Q: The target is a THUMP domain-containing protein from a Candidatus Lokiarchaeota archaeon, with the sequence: MNANRPLYVAKWSGRIKPYLRVESFSVENAIEDVLARISQDDEGSLKIYKVNLISGDRKLVKRILILTELFLTEREEKAIVHQKF

The starting nanobody, numbered sequentially along its chain, is: DVQLVESGGGLVQPGGSLRLSCAASGDIFRIVVTGWYRQAPGKQRELVATIFGNGYINYADSVKGRFTISRDNAKNTVYLQMNSLRPEDTAVYYCNARSLNDSDTIRNYWGQGTLVTVSS

Backbone model:
């Protein structure tokens, strides 16, 4: 068995999809797998744990916040948000 | 921050073709996924196609075999080649990018949209 192959577990908690769990061999692929499975309008947090394959222990290695911004460009979106608040 | 500018929309007859372009600028090296979405009058915005940093591509079932998404990294541009167009493809097409910033936050960026009308 190749013990040098890391396993990551990503746990998504969101507004539209309240829970999603994916496994991946890299942090980058875990992020992309979650993004492929949630709505573009969803918002929430993604916690990524590195799994020790021998002990089963999990260590949180990344926490990512996913937010949405609507409409045209970031500058135009900021202007619209400013008007509302 | 990422800015997106779409182009290539227009009026086309059924069975025709168009190529949409989405030129990205700003913090482009932080983009994780780029895609095309569309919104027809009275309908919700829906996925058309996405292309991920690792090269994975996803299409909506309604466009598979007719539409092709591609990326030109030298020009920082994502394309949507639309073939065999149908009246139900009529919509405003939006480019979207999702970007991961230094604060471990992913944000959506949207272009202004480009209108595609498929009509006799």

A: All structures and binding effects here are computed, and only experiments could confirm them.

Q: Up, down, or flat: how does leucine in place of the binder's Phe52 affect predicted binding?

A: Down, sharply. This CDR2 ring rests against Glu32 and Ala36 on a target helix, and with leucine no reliable complex emerges. Probably the smaller side chain cannot replace that broad, flat surface.

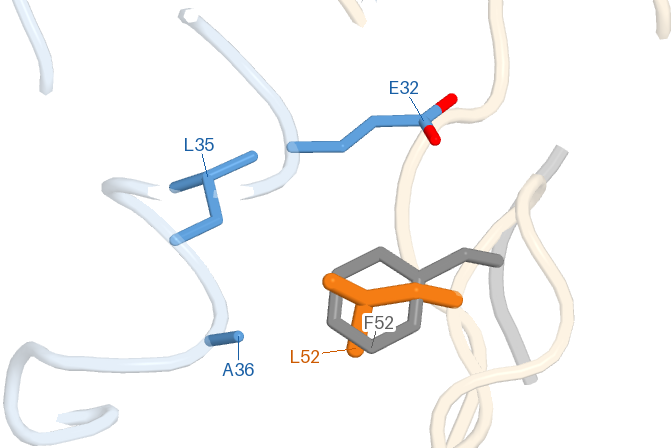
Leucine in place of Phe52 near target Glu32, Leu35 and Ala36, with old side chains gray, new ones orange and target residues blue. Here and below, any dashes link polar atoms that lie close in one sampled model; only those that persist from model to model count as bonds in the text.

Q: Is it neutral to put alanine in place of Val32, serine in place of Arg98 and histidine in place of Asn108?

A: No, it is predicted to be very detrimental, leaving the pose uncertain. Val32 in CDR1 and Arg98 in CDR3 both lean on target Leu35, while Asn108 hydrogen-bonds to the backbone of target Gln40. Shortening two side chains may uncover Leu35, but no single mutation can be blamed.

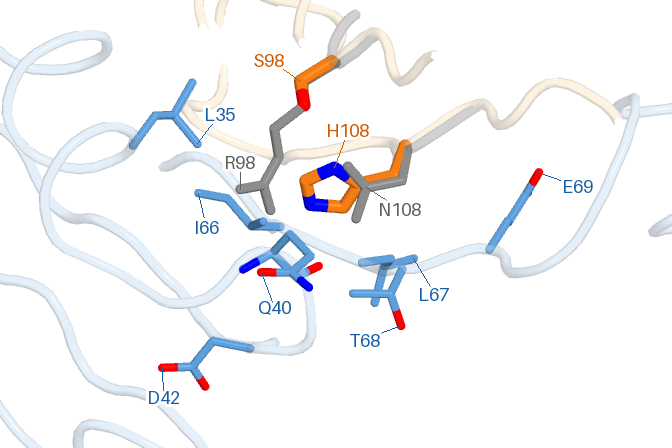
Histidine at 108 and serine at 98, overlaid on the earlier pose near target Leu35 and Gln40.

Q: Does the binder lose affinity with aspartate in place of Phe52 and tyrosines in place of Arg98 and Thr105?

A: Yes, much of its predicted affinity goes, along with any dependable pose. Aspartate would bring a negative charge beside target Glu32. The tyrosines might also crowd target Leu35, which Arg98 touches, and Leu65 and Leu67, which Thr105 touches.

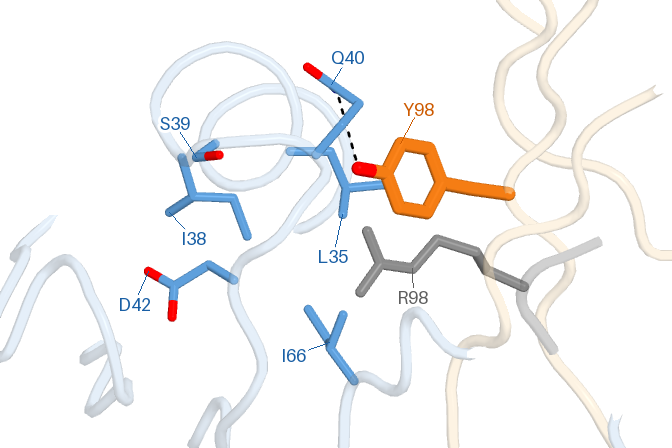
Tyrosine in place of Arg98, near target Leu35, Gln40 and Ile66.

Q: Which way does affinity shift with glycine in place of Ser103, asparagine in place of Asp104 and glutamine in place of Asn108?

A: Upward, by prediction, and this CDR3 mutant becomes the incumbent. Gly103 makes a backbone hydrogen bond to target Lys62, where serine had no steady contact. Asn104 gives up aspartate's salt bridge to Lys62 and packing on Ile64, but retains backbone pairing with target Leu65. The longer Gln108 keeps its bond to target Gln40 and now packs against it, as does Arg98. The credit cannot be divided among the three.

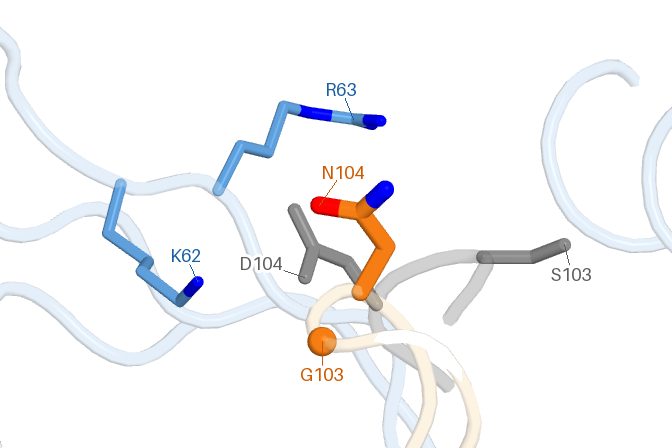
Asparagine at 104 and glycine at 103 near target Lys62 and Arg63, with the old binder overlaid on the new pose.

Q: Up, down, or flat for tryptophan in place of Tyr109?

A: Down, in the model. Neither ring at this CDR3 position touches the target steadily, so contacts do not explain the drop.

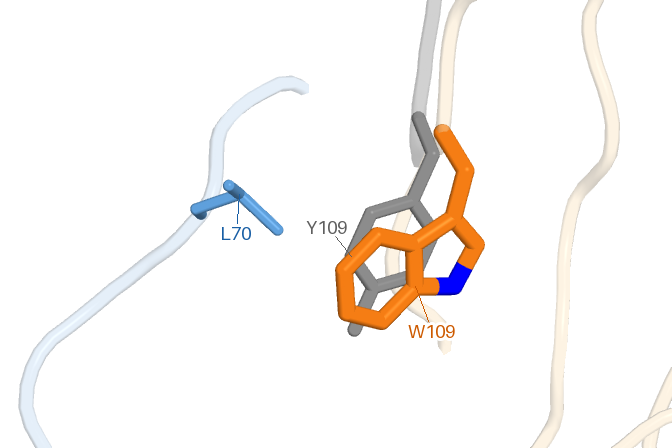
Tryptophan in place of Tyr109, with target Leu70.

Q: Is threonine in place of Leu100 a neutral change?

A: Yes, it is predicted to be about neutral, so the incumbent stays. This CDR3 residue loses its packing on target Ile64, while Phe52 slips off target Leu35 and Arg98 off Gln40. Those contacts appear dispensable here.

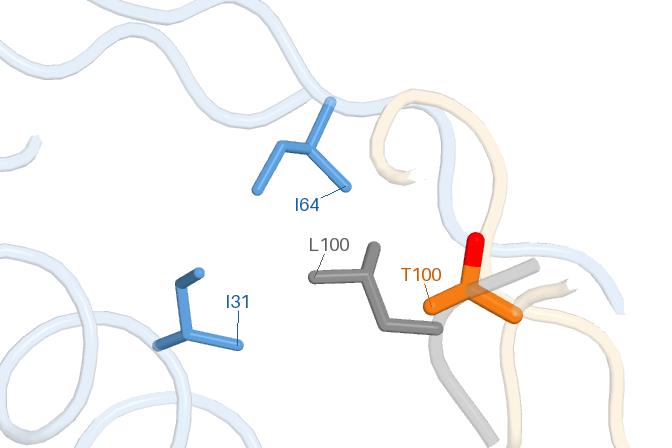
Threonine in place of Leu100, with target Ile31 and Ile64.

Q: Is affinity lost with leucine in place of Asn54, methionine in place of Ile106 and tryptophan in place of Tyr109?

A: Yes, computed affinity falls. In CDR2, Leu54 packs on target Glu28, Asn29 and Glu32 but cannot make asparagine's side-chain hydrogen bonds. In CDR3, Met106 keeps the backbone pairing and trades target Ile64 for Leu35. Trp109 only grazes target Ile80 and is unfavorable alone, so the other mutations are hard to judge.

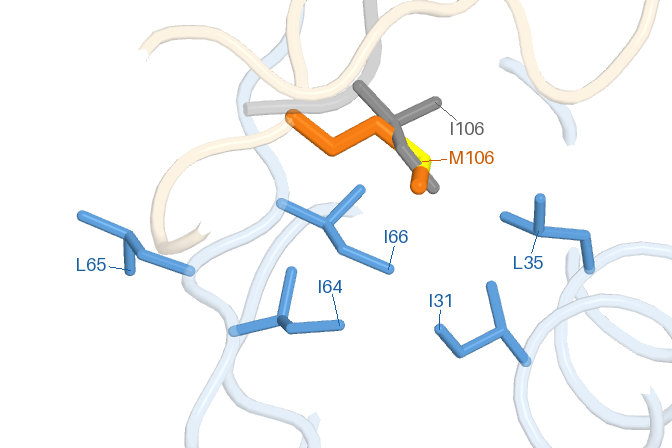
Methionine in place of Ile106, near target Leu35, Ile64 and Ile66.

Q: Predict the direction for phenylalanine in place of Val33, aspartate in place of Phe52 and valine in place of Ile106.

A: Steeply downward; the model finds no trustworthy complex. Val33 in CDR1 only brushes target Leu35, and valine at 106 would offer less surface to target Ile64 and Ile66. Losing Phe52 may be enough, since every mutant lacking it so far loses its pose.

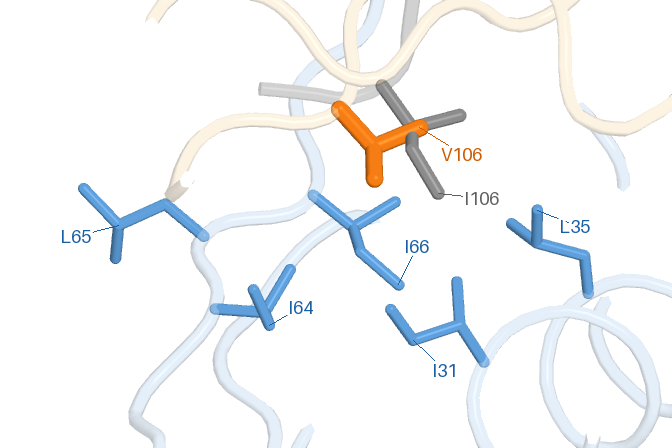
Valine in place of Ile106, near target Leu35, Ile64 and Ile66.

Q: Does binding go up, down, or stay flat with glycine in place of Asn104?

A: Predicted binding goes down. The backbone pairing with target Leu65 survives, so contacts give no clear cause. Glycine's flexibility may make this stretch costlier to hold against the target's strand.

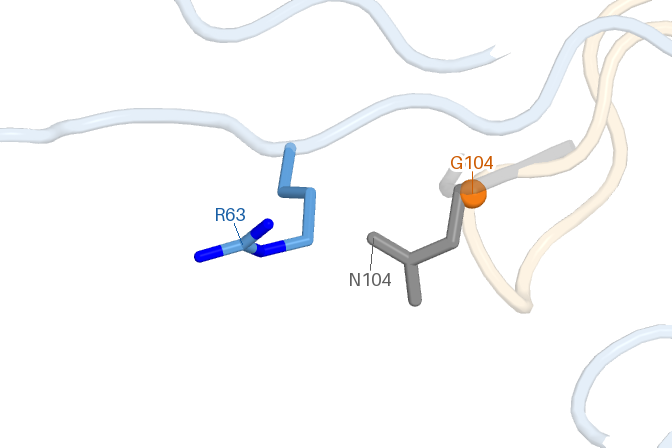
Glycine in place of Asn104, beside target Arg63.

Q: Is phenylalanine in place of Ile106 neutral for binding?

A: No, the prediction is a severe loss, with no settled pose. Ile106 packs against target Ile64 and Ile66 while its backbone pairs with Leu65 and Leu67. A rigid ring probably does not fit there, and could pry the paired strands apart.

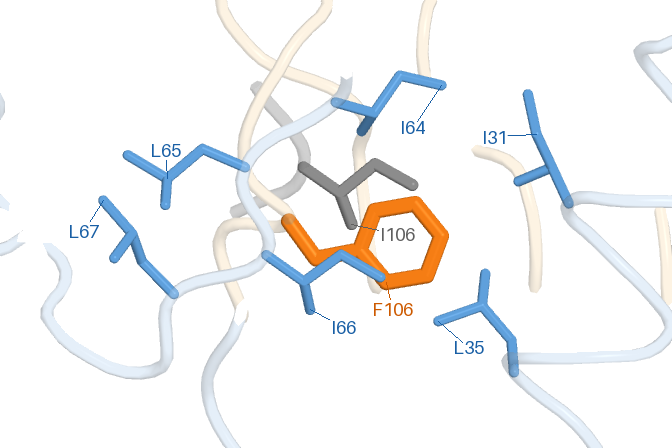
Phenylalanine in place of Ile106, overlaid on the earlier pose near target Ile64, Leu65, Ile66 and Leu67.

Q: Does serine in place of Arg107 cost affinity?

A: Yes, modelled affinity drops. Both residues at this CDR3 position merely skim target Leu67 and Leu72, so direct contacts say little. Arginine's positive charge may suit the nearby target Glu69 and Glu77.

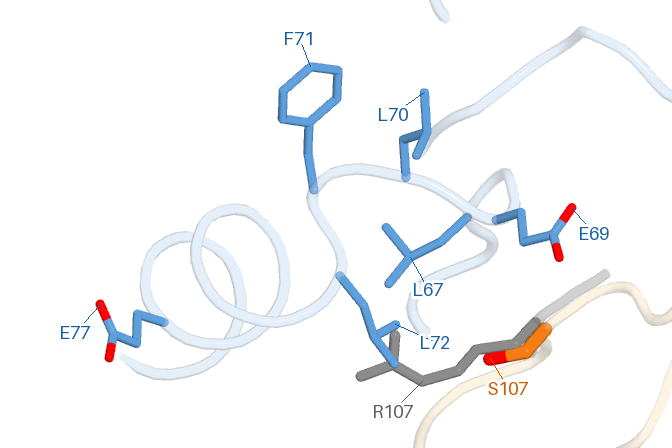
Serine in place of Arg107, with target Leu67, Glu69, Leu72 and Glu77.

Q: In which direction does threonine in place of Gly103 shift affinity?

A: Neither; predicted affinity is roughly unchanged, and glycine stays. A hydrogen bond to target Glu77 replaces the backbone bond to target Lys62, apparently an even exchange.

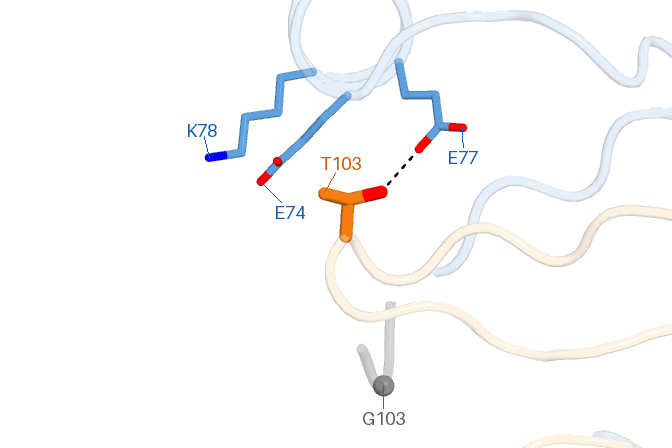
Threonine in place of Gly103 near target Glu74, Glu77 and Lys78, with the old binder overlaid on the new pose.

Q: Up, down, or flat with tyrosine in place of Arg30, valine in place of Leu100 and threonine in place of Gln108?

A: Far down, the model says. Tyr30 in CDR1 hardly reaches target Glu32, and Val100 loses target Ile64. Thr108 leaves target Gln40 to bond with Leu67 and pack on Thr68, while the binder's Asn96 and Arg98 bond to Gln40 instead. The interface rearranges, and its new hydrogen bonds do not translate into a better prediction. Which mutation is responsible is unclear.

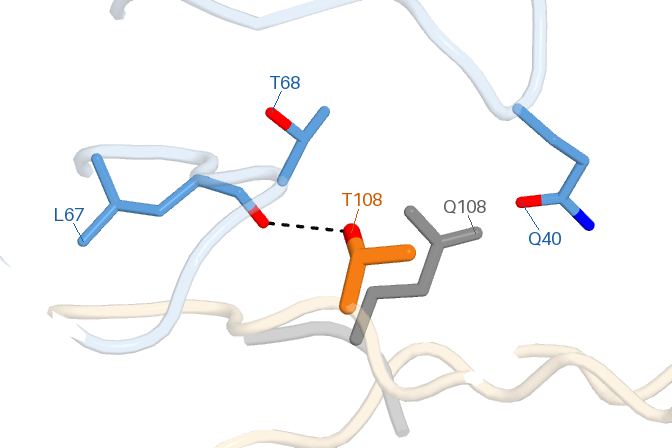
Threonine in place of Gln108, near target Gln40, Leu67 and Thr68.

Q: Is isoleucine in place of Thr105 a neutral change?

A: No, it is predicted to be beneficial, giving a new incumbent. Both residues pack on target Leu67, but isoleucine keeps threonine's branched shape with hydrocarbon instead of a hydroxyl, which likely suits a leucine neighbor. The gain comes despite Asn54 losing its backbone bond to target Glu32 and Arg98 leaving target Gln40.

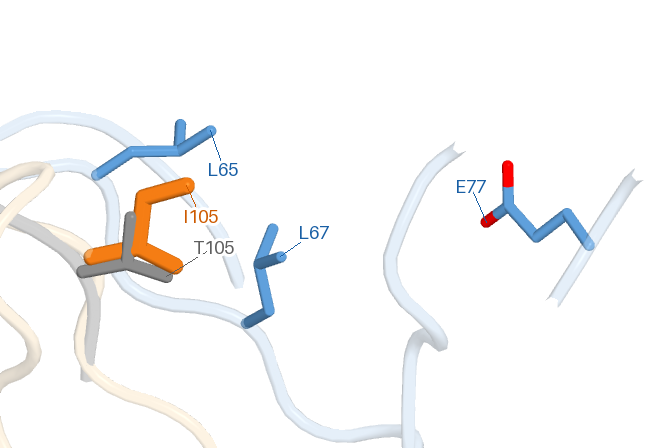
Isoleucine in place of Thr105, with target Leu65, Leu67 and Glu77.

Q: Does the binder lose affinity with serine in place of Asn54?

A: No, it gains predicted affinity and takes over as the incumbent. Asparagine hydrogen-bonds to target Asn29 and Glu32; serine bonds only to Glu32, but adds a backbone bond to it. A small donor may settle better against this helix, even though framework Arg45 loses a salt bridge with target Asp41.

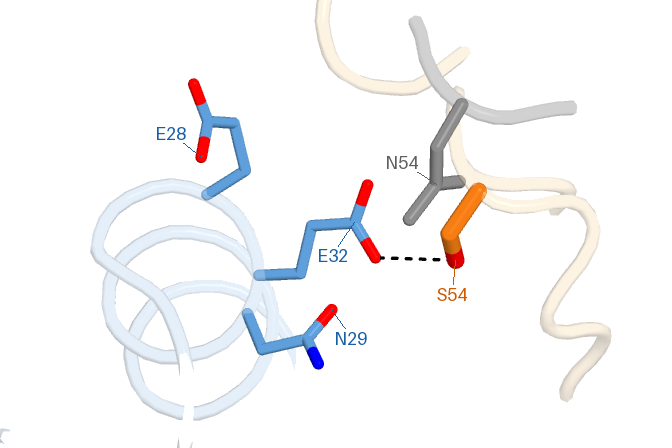
Serine in place of Asn54, with target Glu28, Asn29 and Glu32.

Q: Which way does affinity move with threonines in place of Ser54 and Arg98, and leucine in place of Ile105?

A: Strongly downward in the prediction, with no convincing pose. The mutations affect Ser54's bonds to target Glu32, Arg98's cover of Leu35, and Ile105's packing on Leu67 and Glu77. Every mutant replacing Arg98 has lost its pose, though always with other mutations present, so it is only a suspect.

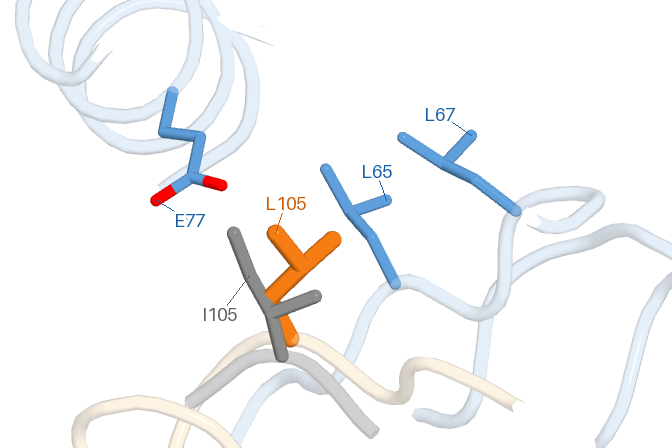
Leucine in place of Ile105, with target Leu65, Leu67 and Glu77.

Q: Up, down, or flat for asparagine in place of Ile105?

A: Down, as computed. Firm packing on target Leu67 and Glu77 gives way to glancing contact with Ile64, Leu65 and Leu67, consistent with a preference for a nonpolar side chain. Gly103 regains its bond to target Lys62, but Asn104 lets go of Lys62 and Ile64, and Arg107 loses a salt bridge to Glu77.

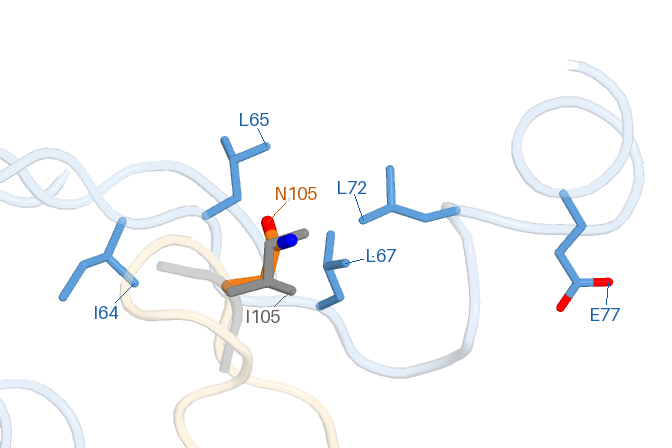
Asparagine in place of Ile105, near target Leu65, Leu67 and Glu77.

Q: Is arginine in place of Gln108 neutral?

A: Yes, essentially neutral in the model, so glutamine stays. Arginine retains the bond to target Gln40's backbone and the packing on Thr68, and adds a salt bridge to Asp41. Gly103 and Arg98 gain hydrogen bonds, but Asn104 and Arg107 lose the same contacts as in the previous mutant, perhaps cancelling the benefit.

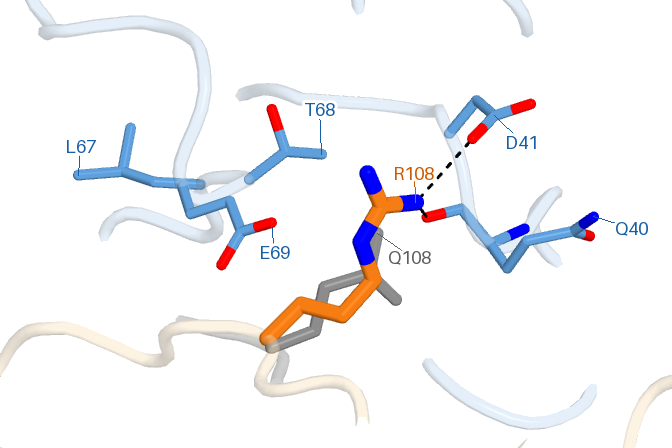
Arginine in place of Gln108, with target Gln40, Asp41 and Thr68.

Q: Which design is best overall?

A: The incumbent carrying Ser54, Gly103, Asn104, Ile105 and Gln108, which has a confidently modelled interface and is predicted to bind far better than the starting nanobody: DVQLVESGGGLVQPGGSLRLSCAASGDIFRIVVTGWYRQAPGKQRELVATIFGSGYINYADSVKGRFTISRDNAKNTVYLQMNSLRPEDTAVYYCNARSLNDGNIIRQYWGQGTLVTVSS

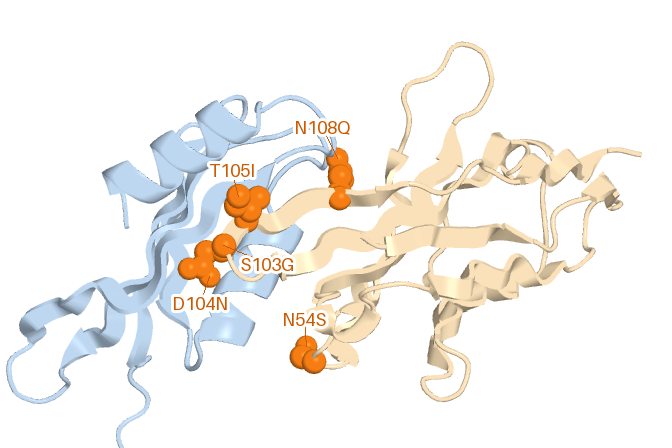
The final complex, with the target pale blue, the binder pale orange and the changed side chains as orange spheres.

Q: What does this target want from a binder?

A: The predictions favor a CDR3 whose backbone at 104 and 106 pairs with target Leu65 and Leu67. Along it, they prefer asparagine over glycine at 104, branched nonpolar isoleucine at 105 against Leu67, isoleucine at 106 against Ile64 and Ile66, and arginine at 107 near Glu77.

At the target's helix, they favor aromatic Phe52 over Glu32, Leu35 and Ala36, and a small hydrogen-bond donor, serine, at 54. Val32 and Arg98 cover Leu35 and seem worth keeping, although neither is changed alone. Glutamine or arginine at 108 reaches target Gln40, which framework Tyr37 and Trp110 also touch.

Positions 100 and 103 tolerate threonine. The predictions argue against removing the ring at 52, adding one at 106, placing a polar residue at 105 or enlarging Tyr109 to tryptophan.